# Side-chain changes in an antibody Fv against Killer protein

The starting design is an antibody Fv set against a helix and the following loop of Killer protein, from Pseudomonadota.

Target: MIKKFRHKGLKRFFDDPRYTDKRGISAIIADRLIVILDALDTIEKAEEMDIVGLYFHGLKGQRKGEYSVRVTGNWRITWRMDGNDVIDLNLEDYH

Starting Fv: VH: QVQLQESGPGLVAPSQSLSITCTVSGFDLSIYVVNWVRQPPGKGLEWLGMILNSKFQLYNSALKSRLSISKDNSKSQVFLKMNSLHTDDTARYYCARVSRSQLGYWGQGTTLTVSS VL: DIVLTQSPASLSASVGETVTITCRASGNIDGELAWYQQKQGKSPQLLVYSASNLEDGVPSRFSGSGSGTQYSLKINSLQPEDFGSYYCQHYNVLPLTFGGGTKLEIK

Predicted starting complex, target first:
Amino acid sequence: MIKKFRHKGLKRFFDDPRYTDKRGISAIIADRLIVILDALDTIEKAEEMDIVGLYFHGLKGQRKGEYSVRVTGNWRITWRMDGNDVIDLNLEDYH
Amino acid sequence: QVQLQESGPGLVAPSQSLSITCTVSGFDLSIYVVNWVRQPPGKGLEWLGMILNSKFQLYNSALKSRLSISKDNSKSQVFLKMNSLHTDDTARYYCARVSRSQLGYWGQGTTLTVSS
Amino acid sequence: DIVLTQSPASLSASVGETVTITCRASGNIDGELAWYQQKQGKSPQLLVYSASNLEDGVPSRFSGSGSGTQYSLKINSLQPEDFGSYYCQHYNVLPLTFGGGTKLEIK
């Protein structure tokens, strides 16, 4: 289950069960975020997010222990696992 | 060694239901995602859907009302069900596992013929 | 949904020739394109991922290229085992879609 966010706009978006509160997130990426967030809320292991089209990978170096999936373009969702729970969920722009 | 093998009924009458089983080995089904793809005779490939777990599945939107995908991790099996079969559902049905976010491992496929 | 249009639909060539197959996407897929080979009666096999990266064990005579909406698969110096069908597939957004295929036949 998703337990903790690092991104306030993403948290507001997720906390609305109809996904209508888009303050602090781009409307263009919202439909893709819904799929990713719904999947993340059901997983028990990060590797389950190796879904076709998401470009799942573990981060390296100073970010070792974080995981990443692609939303669109340079936008990523990143997170850590605490047991079976998703924590530190963030929406990032990679340059 | 990663392997996937489909098994199904071969021939089914229109309006009946299809059930195909994908049996996997060489990987943990609770971790790796399996997808279903079909190919009508002489035509291209069509993605049908995938299963992540009992709470999350995705389906081809054109077929969503007729499709159900489930799995049993302990039996290493993934199941495809399709209701209300038409002759247009005649195809070879494949299960495939993700590798580097692509469909890198494929079963041999099983042929379904929908005919009276 | 993103539509992938492959060209040509079929192609005849001789062993030793070089051929190019194209795949056009109806929207930007940002290099998130794969190529599959399917020999007659067999399952598809992944050749190229991320537009230009060869899957392990794929001969270097295969090369993928492209960006945005335009992608190509090039096969240098065709071998007898290269004849079959080729499909592009995008994974930029769901649903996944495949191109209509290109059938490569021996001349």
């Amino acid at each position: 289950m998703i337990k903790k966010f690092r991104h306030k706009g993403l948290k507001r978006f997720f906390d609305d069960p109809r996904y209508t509160d888009k303050r602090g997130i781009s409307a263009i990426i919202a439909d893709r975020l819904i799929v990713i967030l719904d999947a993340l809320d059901t997983i028990e292991k990060a590797e389950e997010m190796d879904i076709v089209g998401l470009y799942f990978h573990g981060l390296k170096g100073q970010r070792k222990g974080e995981y990443s999936v692609r939303v669109t373009g340079n936008w990523r969702i990143t997170w850590r696992m605490d047991g079976n729970d998703v924590i530190d969920l963030n929406l990032e722009d990679y340059h | 060694q990663v392997q996937l093998q489909e098994s199904g009924p071969g021939l089914v009458a229109p309006s009946q239901s299809l059930s195909i089983t994908c049996t996997v080995s060489g990987f943990d089904l609770s971790i790796y995602v399996v997808n279903w793809v079909r190919q009508p005779p002489g035509k291209g490939l069509e993605w049908l859907g995938m299963i992540l777990n009992s709470k999350f599945q995705l389906y081809n939107s054109a077929l969503k009302s007729r499709l159900s995908i489930s799995k049993d991790n302990s039996k290493s099996q993934v199941f495809l069900k399709m209701n209300s079969l038409h002759t247009d559902d005649t195809a070879r049905y494949y299960c495939a596992r993700v590798s580097r976010s692509q469909l890198g491992y494929w079963g041999q496929g099983t042929t379904l013929t929908v005919s009276s | 949904d993103i539509v992938l249009t492959q060209s040509p639909a079929s192609l005849s060539a001789s062993v030793g020739e070089t051929v190019t197959i194209t795949c056009r996407a109806s929207g930007n897929i940002d290099g998130e394109l794969a190529w599959y080979q399917q020999k007659q009666g067999k399952s598809p096999q992944l050749l190229v991922y991320s537009a230009s990266n060869l899957e392990d064990g794929v001969p270097s005579r295969f090369s993928g290229s492209g960006s945005g909406t335009q992608y190509s698969l090039k096969i240098n110096s065709l071998q007898p085992e290269d004849f079959g069908s080729y499909y592009c597939q995008h994974y930029n957004v769901l649903p996944l879609t495949f191109g209509g295929g290109t059938k490569l036949e021996i001349k």

Every structure and outcome here is a computational prediction, with no assay behind it. Numbering runs sequentially along each chain. Binder residues are marked VH or VL, and unmarked residues are the target's.

CDR-H2 covers the helix, with VH Phe56 against Asp38, Ala39 and Thr42, and VH Asn53 hydrogen-bonded to Thr42. In the loop, Val52 sits among VH Val98, VH Leu103 and VL Leu96. VL Asp30 and VL Glu32 form salt bridges with Arg70 on a strand.

Each candidate is built on the best design so far, the parent, and compared with it.

## VH lysine 55 to arginine

With arginine for lysine at VH 55, predicted binding holds steady. Both long, positive side chains rest against Thr42, so the interface sees little difference. The parent stays.

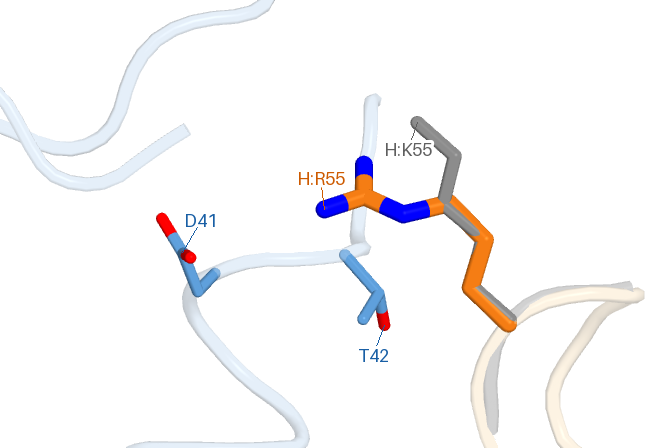
VH lysine 55 to arginine near Asp41 and Thr42, with the old side chain gray, the new one orange and target residues blue. Here and below, any dashes link polar atoms that lie close in one sampled model; the discussion ignores those that don't recur across predictions.

## VH valine 33 to threonine, VL leucine 94 to glutamine

Changing VH valine 33 to threonine and VL leucine 94 to glutamine strengthens modelled binding. VH Thr33, like valine, only grazes Glu48, Asp50 and Ile51. VL Gln94 still brushes Val52 but leaves Val35.

The visible gain is at VH Ser101, which adds hydrogen bonds to Asp50 and the Gly53 backbone. This comparison cannot assign that to either change, and both are carried forward.

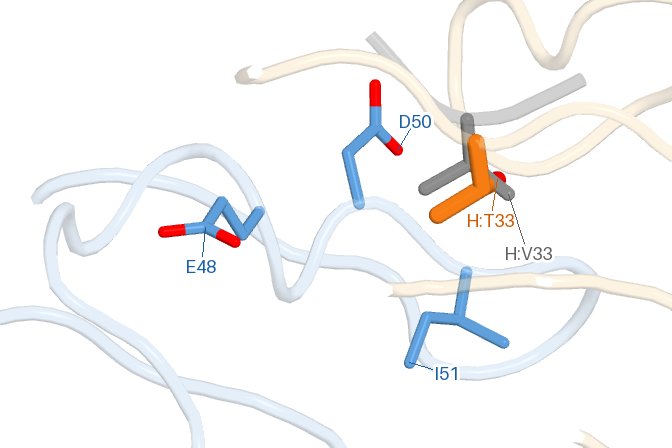
VH valine 33 to threonine beside target Glu48, Asp50 and Ile51.

## VH threonine 33 to valine

Predicted affinity after returning VH threonine 33 to valine is greatly reduced, and the Fv can no longer be placed with confidence. Threonine therefore matters, at least alongside VL Gln94. The two residues are similar in shape, so the hydroxyl may suit the acidic neighbors better than a methyl does. Threonine stays.

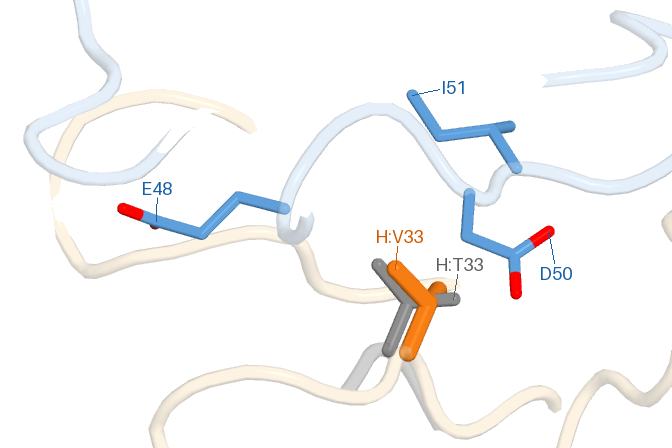
VH threonine 33 to valine beside target Glu48, Asp50 and Ile51.

## VH leucine 52 to tyrosine, VL leucine 96 to proline

When VH leucine 52 becomes tyrosine and VL leucine 96 becomes proline, computed binding drops sharply, leaving no reliable complex. In the parent, VH Leu52 fits against Ala39 and Glu48, and VL Leu96 against Val52. Tyrosine may crowd the helix, or proline may distort CDR-L3. Neither is kept.

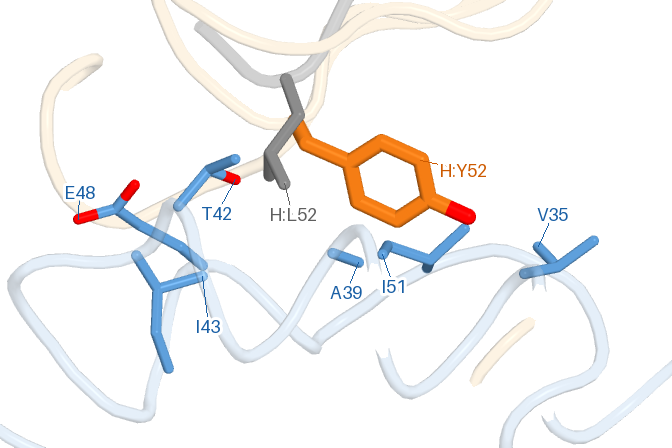
VH leucine 52 to tyrosine among target Val35, Ala39, Thr42, Glu48 and Ile51.

## VH phenylalanine 56 to tyrosine, VL asparagine 92 to tyrosine

Tyrosines in place of VH phenylalanine 56 and VL asparagine 92 greatly weaken predicted binding, and the binding mode becomes uncertain. VH Phe56 lies on Asp38 and Ala39, where an added hydroxyl might not fit. VL Asn92 hydrogen-bonds to Arg32, where a ring might be too bulky. Either could be responsible, and the parent stands.

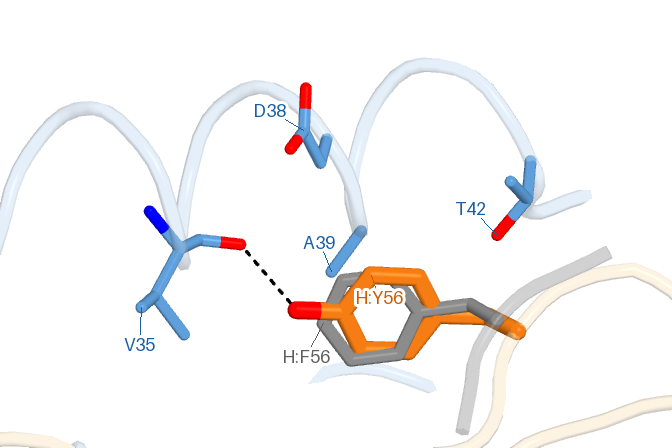
VH phenylalanine 56 to tyrosine against target Val35, Asp38, Ala39 and Thr42.

## VL aspartate 30 to glycine, VL leucine 96 to tyrosine

Modelled affinity after VL aspartate 30 to glycine and VL leucine 96 to tyrosine is essentially unchanged. VL Gly30 trades the Arg70 salt bridge for a backbone hydrogen bond, and VL Tyr96 takes over the contact with Val52. VH Met50 loses touch with Ile51. The substitute contacts seem roughly adequate, but the parent stays.

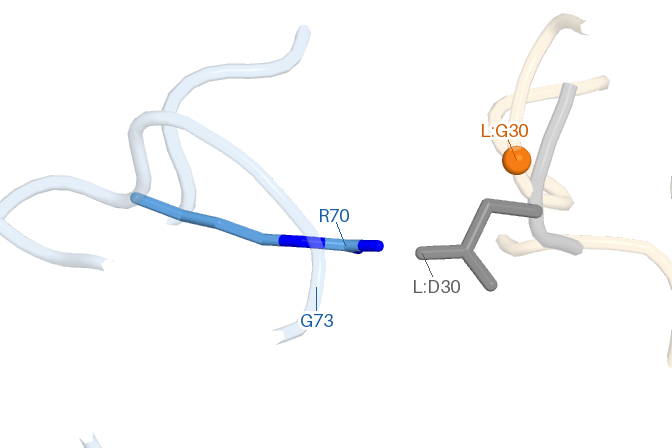
VL aspartate 30 to glycine near target Arg70 and Gly73.

## VL asparagine 92 to proline

With proline for asparagine at VL 92, predicted binding rises sharply. The hydrogen bonds to Arg32 go, and proline only skims Arg32 and Val52. Next door, however, VL Val93 settles against Val35 and Leu54.

Proline restricts the backbone, and may favor a CDR-L3 shape that brings the valine onto this hydrophobic patch. This candidate becomes the parent.

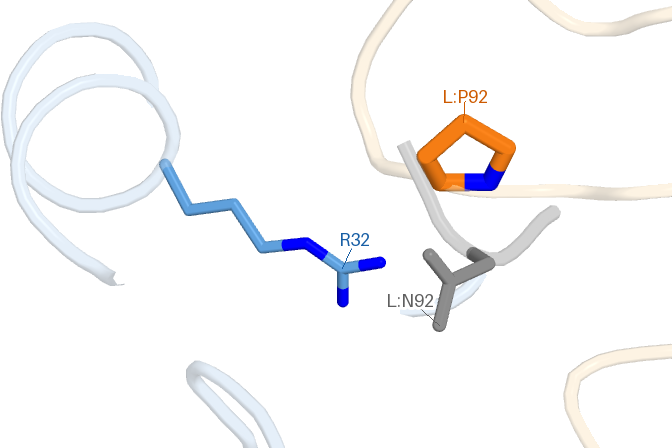
VL asparagine 92 to proline beside target Arg32.

## VH valine 98 to arginine

Changing VH valine 98 to arginine severely weakens computed binding, and no dependable placement remains. The valine lies against Asp50, so a positive charge looks attractive on paper. Arginine is much longer, though, and probably cannot fit this close to the target loop. Valine stays.

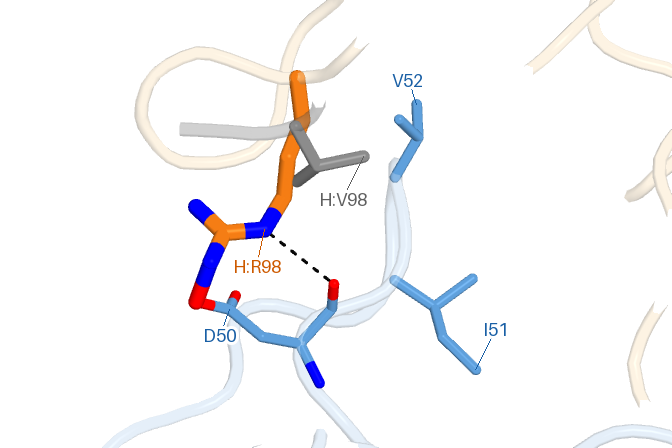
VH valine 98 to arginine near target Asp50, Ile51 and Val52.

## VH glutamine 102 to leucine

Predicted affinity after VH glutamine 102 to leucine is reduced. Both side chains only just reach Val52, so the extra hydrophobicity buys no packing. Meanwhile VL Tyr91 loses its hold on Val52 and Gly53, which suggests an indirect cost across the two chains. The change is dropped.

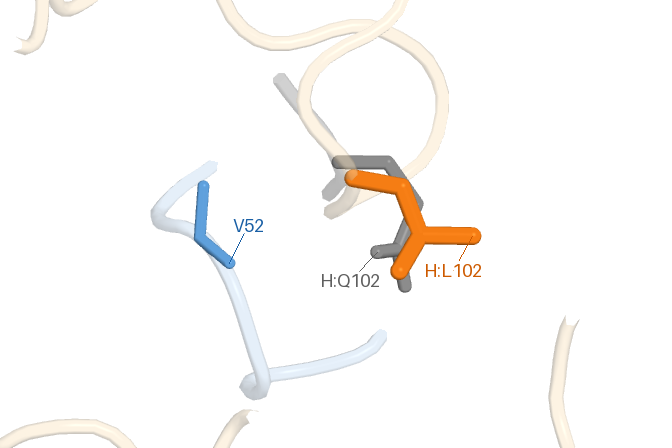
VH glutamine 102 to leucine near target Val52.

## VH lysine 55 to arginine, VL proline 95 to glutamine

When VH lysine 55 becomes arginine and VL proline 95 becomes glutamine, modelled binding rises. VH Arg55 rests on Thr42 as lysine does, and neither residue at VL 95 makes lasting target contact. The salt bridge from VL Asp30 to Arg70, missing in this parent, returns.

Arginine alone is neutral in the starting design, which hints at an effect of VL Gln95 on loop shape, but the background differs and credit remains uncertain. Both are carried forward.

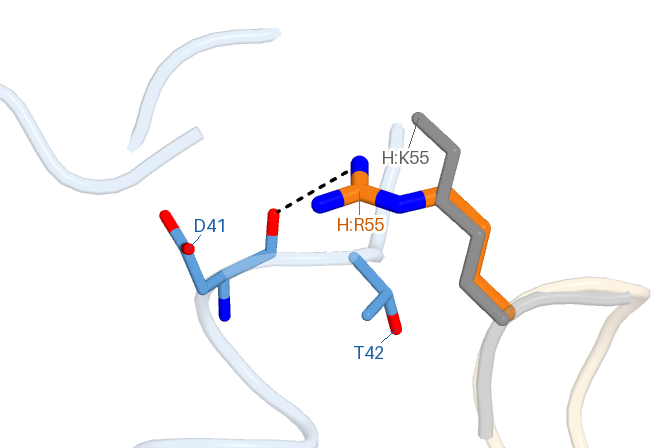
VH lysine 55 to arginine beside target Asp41 and Thr42.

## VL tyrosine 91 to phenylalanine, VL proline 92 to asparagine

Changing VL tyrosine 91 to phenylalanine and VL proline 92 to asparagine leaves predicted binding about as it is. The ring loses its hydrogen bond to Tyr55 and shifts from Val52 and Gly53 to Ile51 and Val52. VL Asn92, like proline, just brushes Arg32.

Elsewhere, VH Phe56 gains Val35, VH Val98 gains Val52 and VL Val93 gains Ile36, while VH Leu103 leaves Val52 and the VL Asp30 salt bridge breaks. These shifts may cancel, so proline is apparently not essential in every setting. The parent stays.

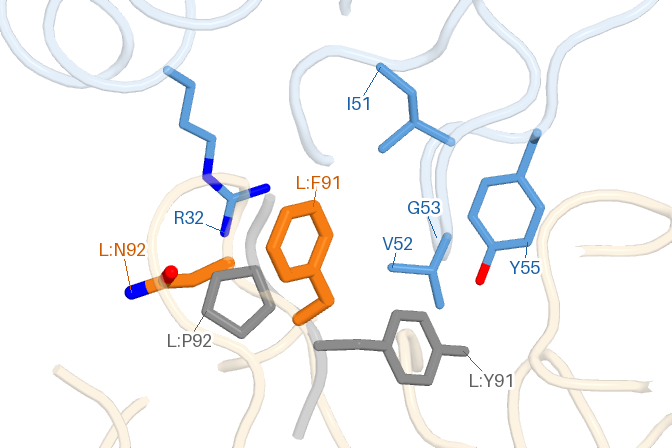
VL tyrosine 91 to phenylalanine and VL proline 92 to asparagine near target Arg32, Ile51, Val52, Gly53 and Tyr55.

## VH arginine 100 to asparagine, VL tyrosine 91 to glutamate

Computed affinity after VH arginine 100 to asparagine and VL tyrosine 91 to glutamate is about the same. VH 100 stays at the fringe of Asp50. VL Glu91 keeps the contact with Val52 and Gly53 but not the hydrogen bond to Tyr55. New packing of VH Ser101 against Tyr55 may compensate. Neither change is kept.

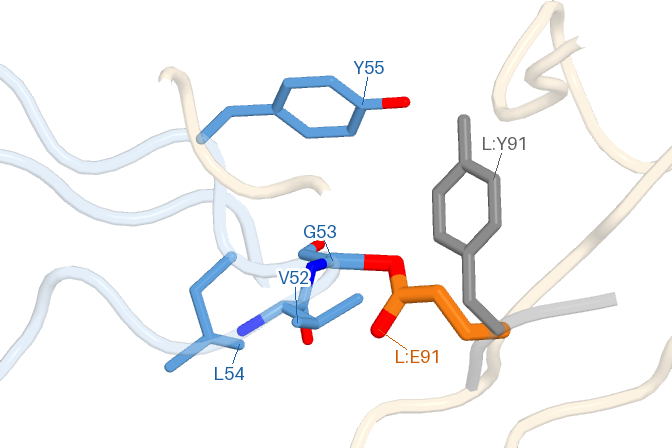
VL tyrosine 91 to glutamate beside target Val52, Gly53, Leu54 and Tyr55.

## VL tyrosine 91 to phenylalanine

With VL tyrosine 91 to phenylalanine as the only change, predicted binding drops. The ring lies against Val52, Gly53 and Tyr55, but cannot hydrogen-bond to Tyr55. That bond seems useful, although the neutral pairs above suggest other adjustments can offset its loss. Tyrosine stays.

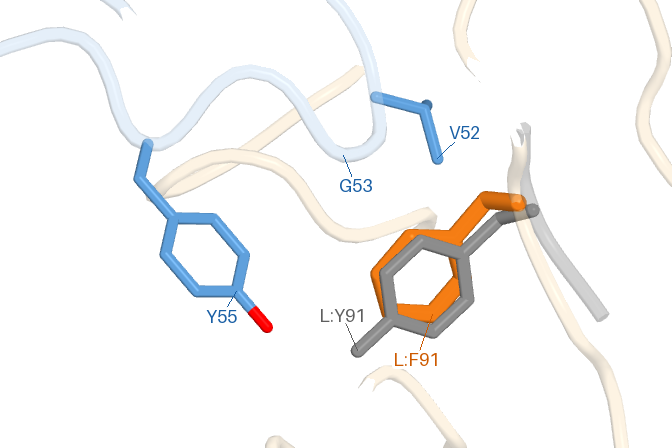
VL tyrosine 91 to phenylalanine beside target Val52, Gly53 and Tyr55.

## VH glutamine 57 to methionine, VL tyrosine 91 to phenylalanine

Changing VH glutamine 57 to methionine along with VL tyrosine 91 to phenylalanine weakens modelled binding. VH 57 has no steady hold on the target with either side chain. VL Phe91 still meets Val52 and Gly53 without the Tyr55 hydrogen bond, and methionine offers no evident rescue. The parent stands.

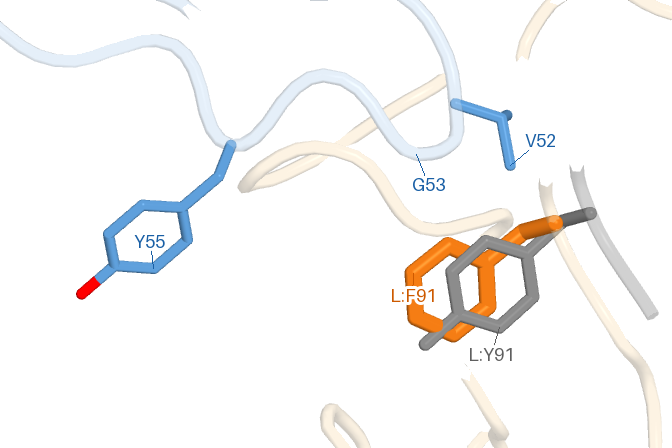
VL tyrosine 91 to phenylalanine near target Val52, Gly53 and Tyr55.

## VH threonine 33 to isoleucine, VL glutamate 55 to alanine

Predicted affinity after VH threonine 33 to isoleucine and VL glutamate 55 to alanine is reduced. VH Ile33 makes firmer contact with Ile51, VH Val98 gains Val52, and VL 55 remains out of steady contact. The added packing does not explain the decline. A preference for a hydroxyl at VH 33 would fit, as with valine, but the VL change may contribute. Both are dropped.

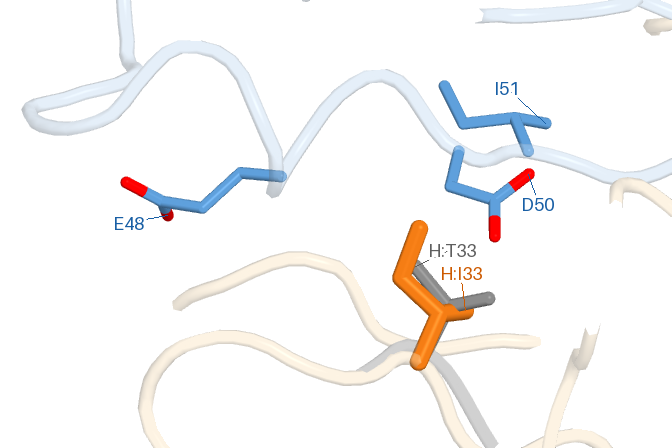
VH threonine 33 to isoleucine beside target Glu48, Asp50 and Ile51.

## VH arginine 55 to glycine, VL serine 50 to valine

When VH arginine 55 becomes glycine and VL serine 50 becomes valine, computed binding falls steeply, with no trustworthy arrangement of the complex. Glycine removes the side chain resting on Thr42, and valine cannot make serine's hydrogen bond to Tyr55. Either loss could matter, and the parent is retained.

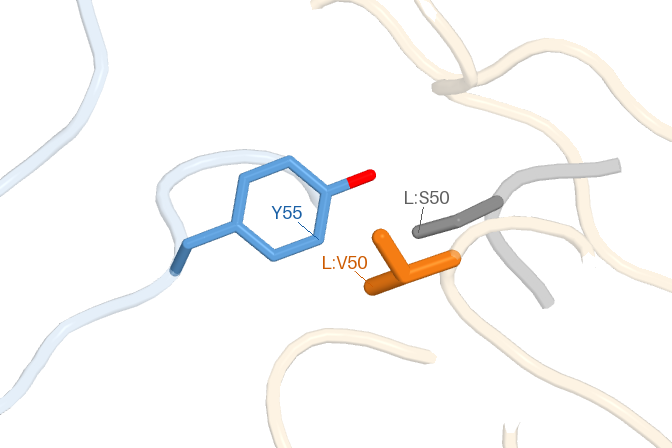
VL serine 50 to valine beside target Tyr55.

## The resulting design

The best design carries VH Thr33, VH Arg55, VL Pro92, VL Gln94 and VL Gln95. It is predicted to bind far better than the start, with a confidently modelled interface.

Final Fv: VH: QVQLQESGPGLVAPSQSLSITCTVSGFDLSIYTVNWVRQPPGKGLEWLGMILNSRFQLYNSALKSRLSISKDNSKSQVFLKMNSLHTDDTARYYCARVSRSQLGYWGQGTTLTVSS VL: DIVLTQSPASLSASVGETVTITCRASGNIDGELAWYQQKQGKSPQLLVYSASNLEDGVPSRFSGSGSGTQYSLKINSLQPEDFGSYYCQHYPVQQLTFGGGTKLEIK

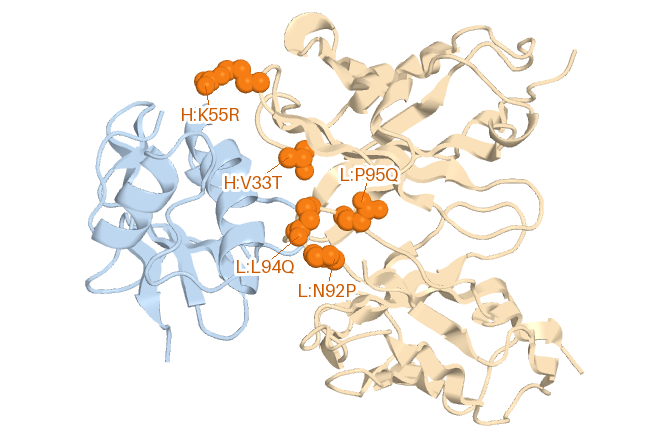
The final complex, with the target pale blue, the binder pale orange and side chains that differ from the start as orange spheres.

## What this target wants

Along the helix, the predictions favor keeping hydrophobic VH Leu52 and VH Phe56 over Ala39, with VH Asn53 hydrogen-bonding to Thr42 and a long side chain at VH 55 beside it. In the loop, Val52 takes hydrophobic partners, VH Leu103 and VL Leu96. VL Val93 covers Val35 and Leu54, apparently helped by proline at VL 92.

Around this core, the predictions favor well-placed hydroxyls: VH Thr33 near Glu48 and Asp50, VH Ser101 at Asp50, and VL Ser50 and VL Tyr91 at Tyr55. Acidic VL Asp30 and VL Glu32 answer Arg70, with the glutamate also reaching Arg32, although the aspartate appears replaceable.

The predictions argue against arginine at VH 98, leucine at VH 102, valine at VH 33 and a lone swap to phenylalanine at VL 91. Isoleucine at VH 33, tyrosine at VH 52, VH 56 or VL 92, proline at VL 96, glycine at VH 55 and valine at VL 50 also call for caution, though each appears only in a pair.